Biochemist: The target is a DUF4423 domain-containing protein from unclassified Bdellovibrionales, possibly one domain of it: MRDGILVIERMVLESLFKKEKNLMEMERDTGLDAGILKNILSNFMMDNLIKYQRGIYSLNKNEIMGKLKKINDKKQIKEEVSELFTSMINEYFKKIEPDKKNVDLKVRKIWLTPSEEKIFNTYLINLDTFMKNIEQDRKIHPKNEKLKEKKVFIWGATDYSTIANGCLQAI

The starting nanobody, numbered sequentially along its chain, is: QVQLVETGGGLVQPGGSLRLSCTASGFTSLVFYLTWYRQAPGKQRELVAVISVSDNATNYTDSVRGRFTISRDNTKNMVYLQMNSLKPEDTAVYYCNVLSDESWGQGTQVTVSS

Predicted structure:
């Protein structure tokens, strides 16, 4: 049917990629409503990507390998990252009750010297290294603390003129 | 642009082991999966193993499940394929890849023969 997938569909695939599970476990792992999950799971079953047996959903392992080829290309990644950014922007402007978290977004346009650019790039590398070390440390030294929520971080930086030219060509 | 270099192939006897390495230089920060493919003479390239970048979850084609292990290390741009209990039908050129529509490296030849 469709060659690509939506962010929400990838979320479901990622959950089952880790481990087979029942609907309740998927709700907990994804945070998605059961109605939405059942619709996505039905479509995956129609495409023979998953199996259902005794309340347990599991990947059809060889069929999934073929699907990964179709959903791991530049076009899919571009569309999926664009979808994530659009969703984050919409959440940022959404009115939030006091007991809910808001998305923090910043836009900075700044002139840098070559030495300042080196320092800035070092901060970005250090941020990425910190995240890798969290994952590595957890594998070696499992912590007692519960994992609360899966977080998404998106960042990038480049010349403003490059981005501006890209907007012109998109028309 | 991503540059892929595969190493670690060679000639081994059936039942032997090899460890393949892949260095992907250039831009790899927007990828979901790291993969190994193989291509036997006269056959199409087939996906063999995959590892998810977000949580290191793995999957394998049935013919290698339980014998091959894909992994990555904490240094960026490195992925491995540990191949145990090798069989003559594993003879192929092995390729790593980060995007299904990127150019391929030269690959590394694995030959399993007595």
């Amino acid at each position: 049917m469709r060659d690509g997938i939506l962010v929400i569909e990838r979320m479901v695939l990622e959950s089952l990629f880790k481990k087979e599970k029942n609907l309740m476990e998927m709700e907990r792992d994804t945070g998605l409503d059961a109605g939405i999950l059942k619709n996505i799971l039905s479509n995956f079953m129609m495409d023979n990507l998953i199996k259902y047996q005794r309340g347990i959903y599991s990947l059809n392992k060889n069929e999934i390998m073929g699907k990964l080829k179709k959903i791991n290309d530049k076009k899919q990644i571009k569309e999926e990252v664009s979808e994530l950014f659009t969703s984050m922007i919409n959440e940022y402007f959404k009115k939030i009750e006091p007991d809910k978290k808001n998305v923090d977004l910043k836009v900075r346009k700044i002139w840098l010297t070559p030495s300042e650019e080196k320092i800035f790039n070092t901060y970005l590398i250090n941020l990425d290294t910190f995240m890798k070390n969290i994952e590595q440390d957890r594998k070696i030294h499992p912590k007692n603390e519960k994992l609360k929520e899966k977080k998404v971080f998106i960042w990038g930086a480049t010349d403003y003129s490059t981005i501006a030219n890209g907007c012109l060509q998109a028309i | 642009q991503v540059q892929l270099v595969e190493t670690g192939g060679g000639l081994v006897q059936p039942g032997g082991s090899l460890r393949l390495s892949c260095t992907a230089s250039g831009f790899t920060s927007l990828v979901f999966y790291l993969t190994w493919y193989r291509q036997a003479p006269g056959k199409q390239r087939e996906l063999v193993a995959v590892i998810s970048v977000s949580d290191n979850a793995t999957n394998y084609t049935d013919s290698v499940r339980g014998r091959f292990t894909i992994s990555r290390d904490n240094t960026k741009n490195m992925v491995y394929l540990q191949m145990n209990s090798l069989k003559p039908e594993d003879t192929a050129v092995y390729y790593c890849n980060v995007l299904s529509d990127e150019s391929w490296g030269q690959g590394t030849q694995v030959t399993v023969s007595s």

Structural biologist: Every structure here is modeled, and every verdict on binding is a prediction from those models, not a measurement.

Biochemist: What happens when the binder's tyrosine 33, in CDR1, goes to leucine?

Structural biologist: It ranks worse than the starting design. Tyr33 hydrogen-bonds to the target's Arg10 and rests against its Leu68 and Asn72. Leucine cannot make that bond, which may matter in this setting, but the variant has no reliable pose to confirm it.

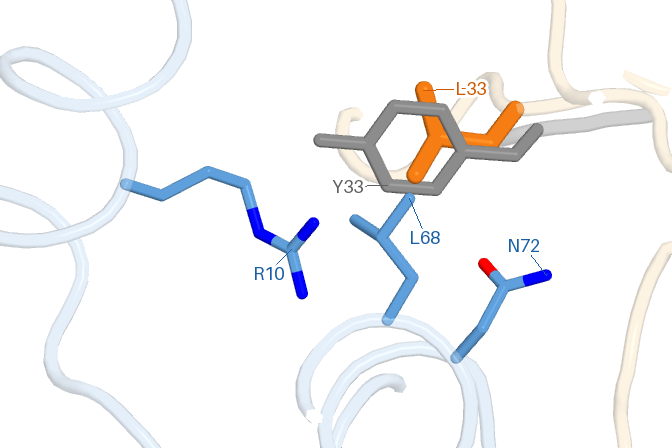
Tyrosine 33 to leucine near the target's Arg10, Leu68 and Asn72, with the old side chain gray, the new one orange and target residues blue. Only one of the repeated predictions is pictured each time, with dashes for its possible hydrogen bonds; the description keeps to bonds found in a majority of the models.

Biochemist: And serine 54 to lysine, in CDR2?

Structural biologist: That ranks far worse. Ser54 only grazes the target's Glu14 and Glu135. A lysine might seem to suit those acids, yet the model finds no dependable placement for the binder, and such faint contacts don't explain the drop.

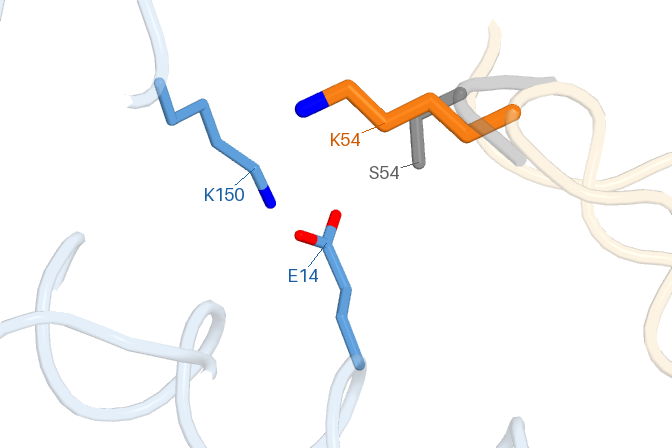
Serine 54 to lysine, with the target's Glu14 and Lys150.

Biochemist: How about leucine 30 to valine with tyrosine 33 to isoleucine, both in CDR1?

Structural biologist: The pair ranks far worse, with an uncertain pose. Leu30 lies against the target's hydrophobic Ile77 and Val81, which the shorter valine may struggle to reach. Isoleucine also gives up the tyrosine's bond to Arg10. Either replacement could be responsible.

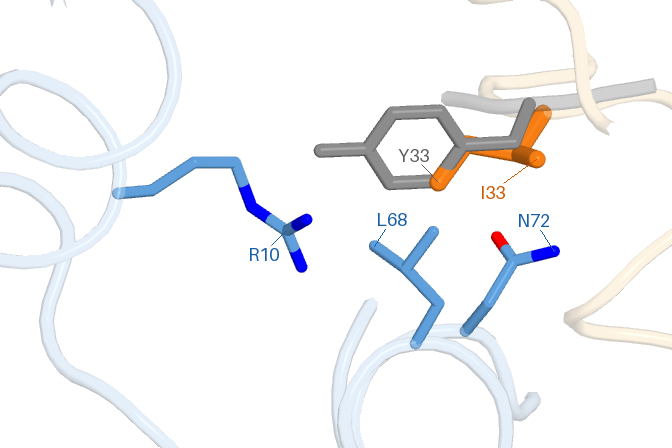
Tyrosine 33 to isoleucine, laid onto the earlier design's pose, beside the target's Arg10, Leu68 and Asn72.

Biochemist: What about serine 52 to asparagine in CDR2, plus aspartate 101 to leucine in CDR3?

Structural biologist: This variant also ranks far worse. Ser52 has no consistent partner. Asp101 touches the target's Asp73 and Lys74 and hydrogen-bonds to the Lys74 backbone. Leucine removes a like-charge pairing with Asp73, but its side chain cannot hydrogen-bond. No clear pose emerges, and the two effects can't be separated.

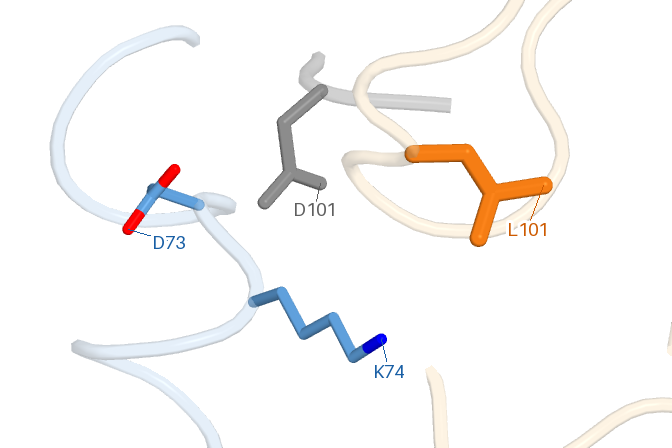
Aspartate 101 to leucine, with the target's Asp73 and Lys74.

Biochemist: Suppose aspartate 101 to leucine comes with serine 100 to phenylalanine instead.

Structural biologist: Again the result ranks far worse. Ser100 ties CDR3 to the target's backbone through hydrogen bonds at Lys69 and Asn72. Two bulky nonpolar side chains probably fit this polar stretch poorly, though the model cannot settle on how the variant sits.

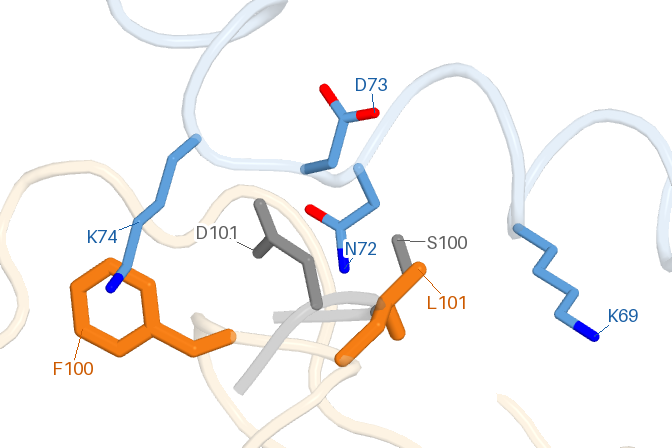
Serine 100 to phenylalanine and aspartate 101 to leucine, laid onto the earlier design's pose, near the target's Lys69, Asn72, Asp73 and Lys74.

Biochemist: How does asparagine 59 to serine fare, in CDR2?

Structural biologist: It ranks far worse than the start. Asn59 nestles against the target's Phe17 and Met65, so even a polar residue can supply packing. The variant's placement is unreliable, but I infer that serine is too short to cover that surface.

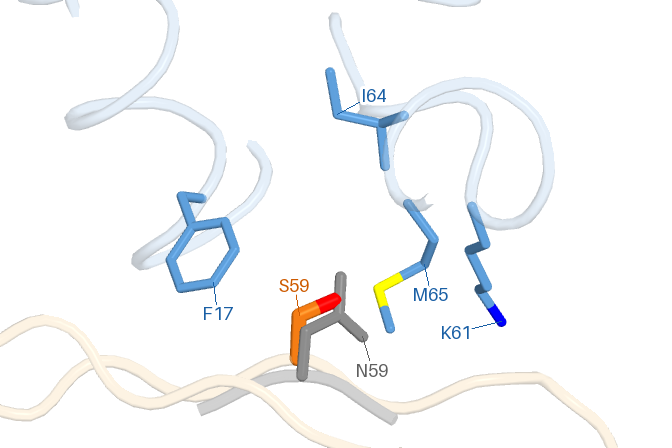
Asparagine 59 to serine, among the target's Phe17, Lys61, Ile64 and Met65.

Biochemist: Back in CDR1, what of leucine 30 to alanine with valine 31 to asparagine?

Structural biologist: Together they rank far worse and yield no trustworthy pose. Alanine removes most of the side chain that meets the target's Ile77 and Val81, while Val31 only brushes Ile77. Lost hydrophobic contact is plausible, although neither replacement is isolated.

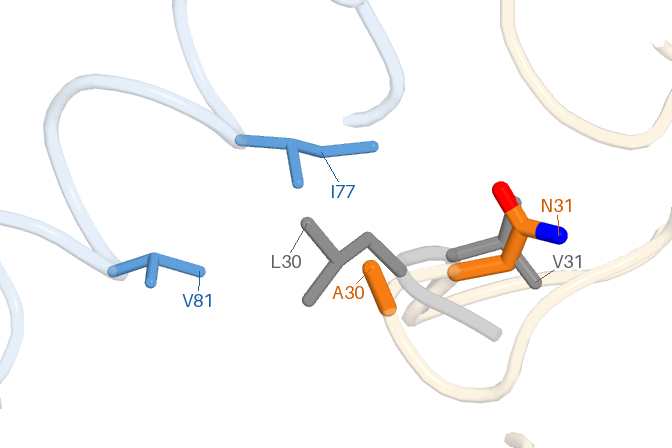
Leucine 30 to alanine and valine 31 to asparagine, with the target's Ile77 and Val81.

Biochemist: And aspartate 101 to threonine, on its own?

Structural biologist: Alone, it ranks far worse, and the binder's position is unresolved. Threonine is polar and avoids the like charge at the target's Asp73, but that isn't enough. Aspartate's shape or charge may suit its hydrogen bond to the Lys74 backbone.

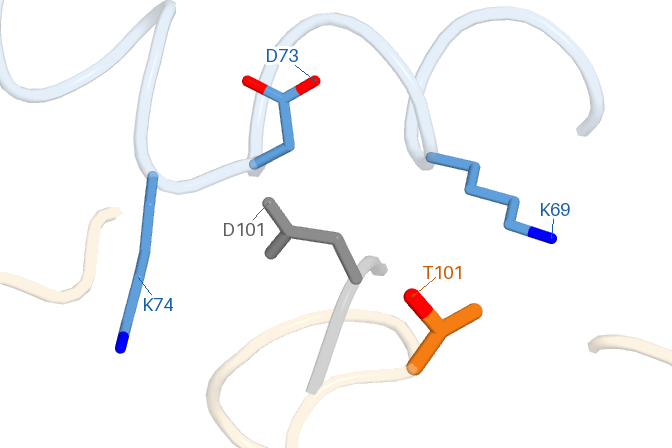
Aspartate 101 to threonine, near the target's Lys69, Asp73 and Lys74.

Biochemist: What comes of phenylalanine 32 to leucine with tyrosine 33 to alanine?

Structural biologist: The combination ranks far worse. Phe32 spreads across the target's Arg10, Ile77 and Glu80, and Tyr33 covers Leu68 and Asn72. Removing both CDR1 rings probably leaves too little packing surface, but there is no credible pose to inspect.

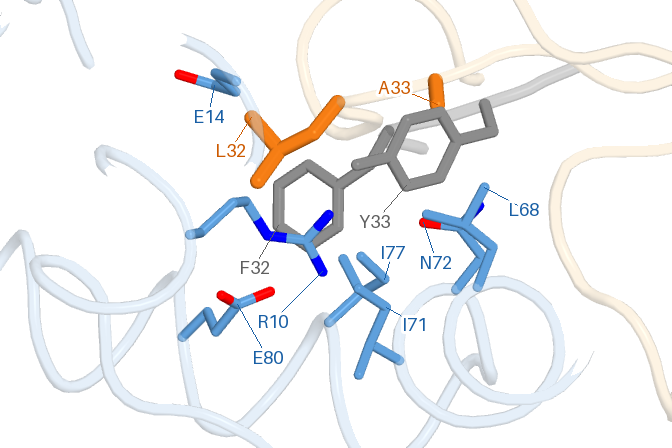
Phenylalanine 32 to leucine and tyrosine 33 to alanine, with target residues including Arg10, Leu68, Asn72, Ile77 and Glu80.

Biochemist: What does serine 52 to leucine do?

Structural biologist: It ranks better and becomes the current lead. Where serine has no steady contact, leucine packs against the target's Glu14 and Phe17. A nonpolar side chain suits an aromatic ring and the carbon stem of a glutamate, which likely explains the gain. Elsewhere, the binder's Leu99 picks up Asn72, while its Val50 loses Leu68.

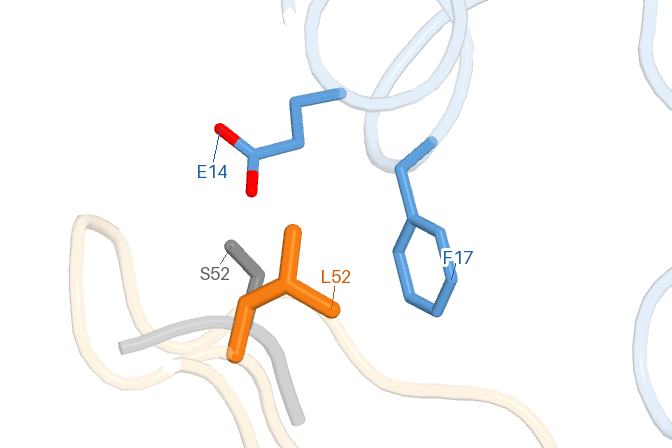
Serine 52 to leucine, with the target's Glu14 and Phe17.

Biochemist: With Leu52 carried forward, how does tyrosine 33 to serine compare?

Structural biologist: It ranks far worse than the current lead. Serine hydrogen-bonds to the target's Asn72 but loses the Arg10 bond and the packing on Leu68 and Asn72. The binder's Leu30 also leaves Ile77, and its Val98 and Leu99 let go of Asn72. New contacts with the target's Lys132 and Lys139 don't compensate, suggesting that position 33 needs bulk.

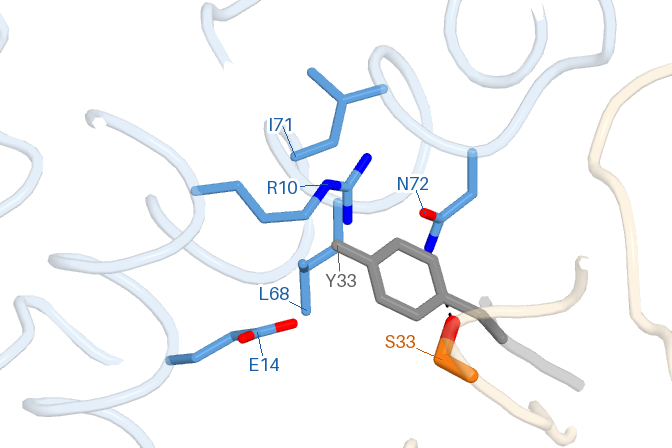
Tyrosine 33 to serine, with target residues including Arg10, Leu68 and Asn72.

Biochemist: And asparagine 59 to aspartate with aspartate 101 to arginine?

Structural biologist: That pair ranks far worse, with no convincing pose. In the current lead, Asn59 also hydrogen-bonds to the backbone of the target's Lys61. Aspartate lacks the amide donor and brings charge beside Phe17 and Met65, while Arg101 would put a positive charge near the target's Lys74. Either could hurt.

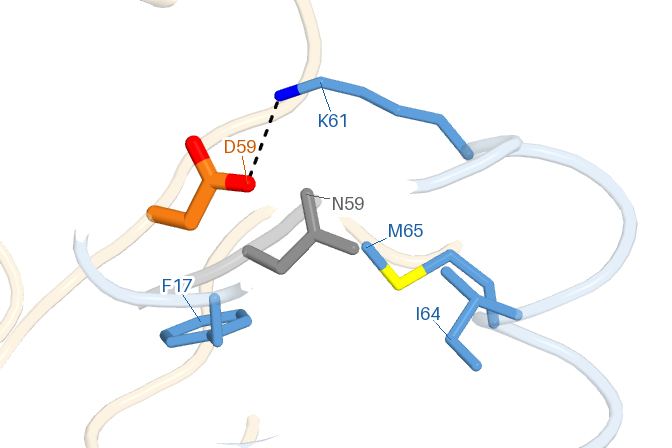
Asparagine 59 to aspartate, among the target's Phe17, Lys61, Ile64 and Met65.

Biochemist: What about leucine 52 to isoleucine, along with leucine 99 to serine in CDR3?

Structural biologist: The variant ranks far worse. Ile52 still meets the target's Glu14 and Phe17, but Ser99 keeps only Asn72 and loses Lys74. The binder's Val98 and Ser100 drop hydrogen bonds to Asn72 and Lys69 respectively, and its Val50 leaves Met65, although Tyr33 gains a bond to Glu14. CDR3 may be loosening, but I can't assign that to one replacement.

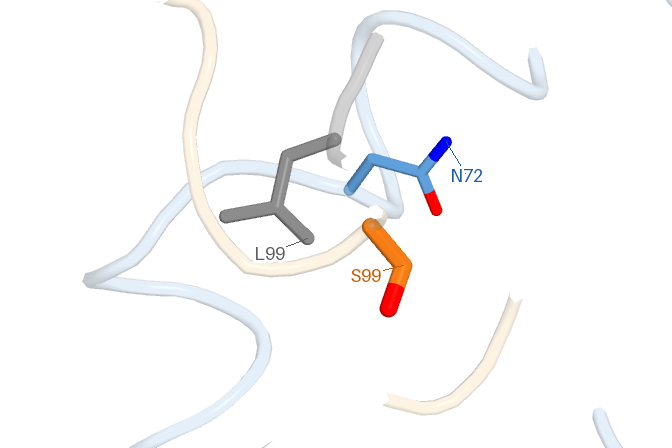
Leucine 99 to serine beside the target's Asn72, with the old binder laid onto the new pose.

Biochemist: How do leucine 52 to asparagine and serine 54 to tyrosine fare?

Structural biologist: They rank far worse than the current lead. Asparagine puts a polar amide where leucine covers the target's Glu14 and Phe17, and tyrosine adds a large ring where serine scarcely reaches Glu14 and Glu135. Lost packing and crowding are both guesses, since the pose is undetermined.

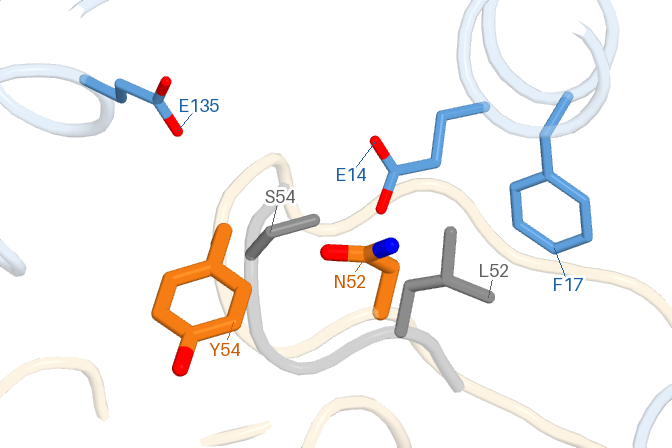
Leucine 52 to asparagine and serine 54 to tyrosine, with the target's Glu14, Phe17 and Glu135.

Biochemist: What happens with phenylalanine 32 to tyrosine and tyrosine 33 to leucine?

Structural biologist: This one ranks better, and the current lead now carries both. Tyr32 keeps the ring's contacts with the target's Arg10, Ile77 and Glu80. Leu33 retains the packing on Leu68 and Asn72 without the Arg10 bond, so that bond is dispensable here. The contacts don't explain the gain. Leu33 ranks worse in the starting design, so its effect seems to depend on Tyr32, Leu52 or both.

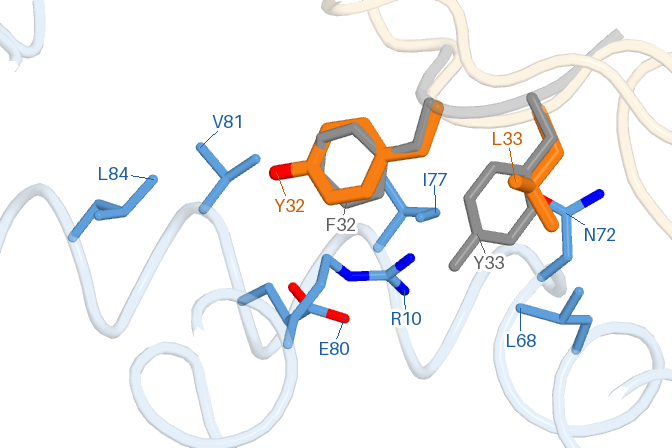
Phenylalanine 32 to tyrosine and tyrosine 33 to leucine, with target residues including Arg10, Leu68, Asn72, Ile77 and Glu80.

Biochemist: And leucine 30 to isoleucine, with aspartate 55 to glutamate in CDR2?

Structural biologist: The pair ranks better and joins the current lead. Ile30 preserves the packing on the target's Ile77 and Val81. Asp55 hardly reaches the target's Lys18, whereas the longer Glu55 lies against it and forms salt bridges with both Lys18 and Lys150. The binder's Ser54, Arg45 and Asn74 gain hydrogen bonds to Lys150, Lys69 and Gln136 respectively. Its Arg65 sheds a like-charge pairing with Lys61, though Leu99 loses Lys74. The salt bridges are an appealing explanation, but neither replacement is tested alone.

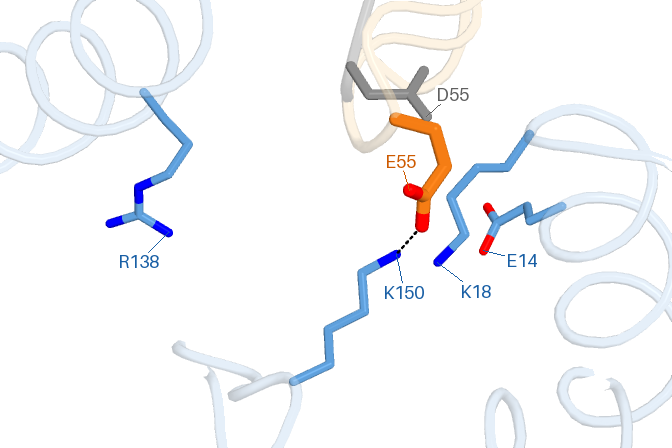
Aspartate 55 to glutamate, with the target's Glu14, Lys18, Arg138 and Lys150.

Biochemist: Which design is best overall?

Structural biologist: That last variant, carrying Ile30, Tyr32, Leu33, Leu52 and Glu55. It ranks far better than the start, with a confidently modeled interface. Its sequence is: QVQLVETGGGLVQPGGSLRLSCTASGFTSIVYLLTWYRQAPGKQRELVAVILVSENATNYTDSVRGRFTISRDNTKNMVYLQMNSLKPEDTAVYYCNVLSDESWGQGTQVTVSS

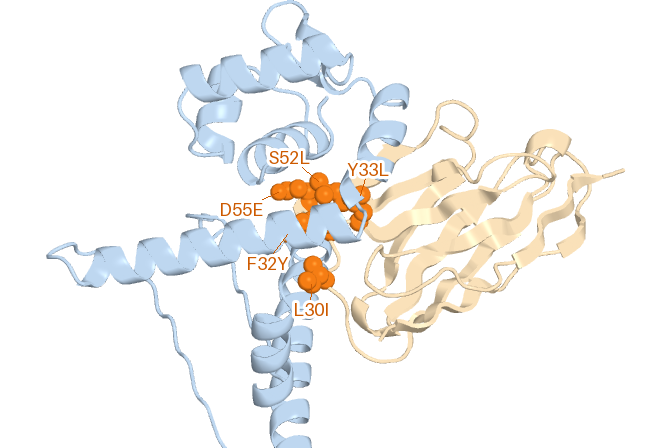
The whole final complex, with the target pale blue, the binder pale orange and the side chains that differ from the start as orange spheres.

Biochemist: So what does this target want from a binder?

Structural biologist: The predictions favor nonpolar coverage of its helices, with polar contacts alongside. In CDR1, that means leucine or isoleucine at 30 against the target's Ile77 and Val81, an aromatic ring at 32 against Arg10 and Ile77, and tyrosine or, in the right company, leucine at 33 against Leu68 and Asn72.

In CDR2, they favor leucine at 52 over the target's Glu14 and Phe17, serine at 54, glutamate at 55 reaching Lys18 and Lys150, and asparagine at 59 beside Phe17 and Met65. The binder's framework adds packing, including Leu47 on Met65 and Lys69. In CDR3, they favor keeping Asp101 against Lys74, and more tentatively Leu99 and Ser100, which are only changed in pairs.

They argue against small side chains at 30, 33 or 59, bulky ones at 54, and removing Asp101 just because a like charge is nearby. Several of those warnings rest on paired replacements or uncertain poses, and a replacement that ranks worse in one setting can belong to a better design in another.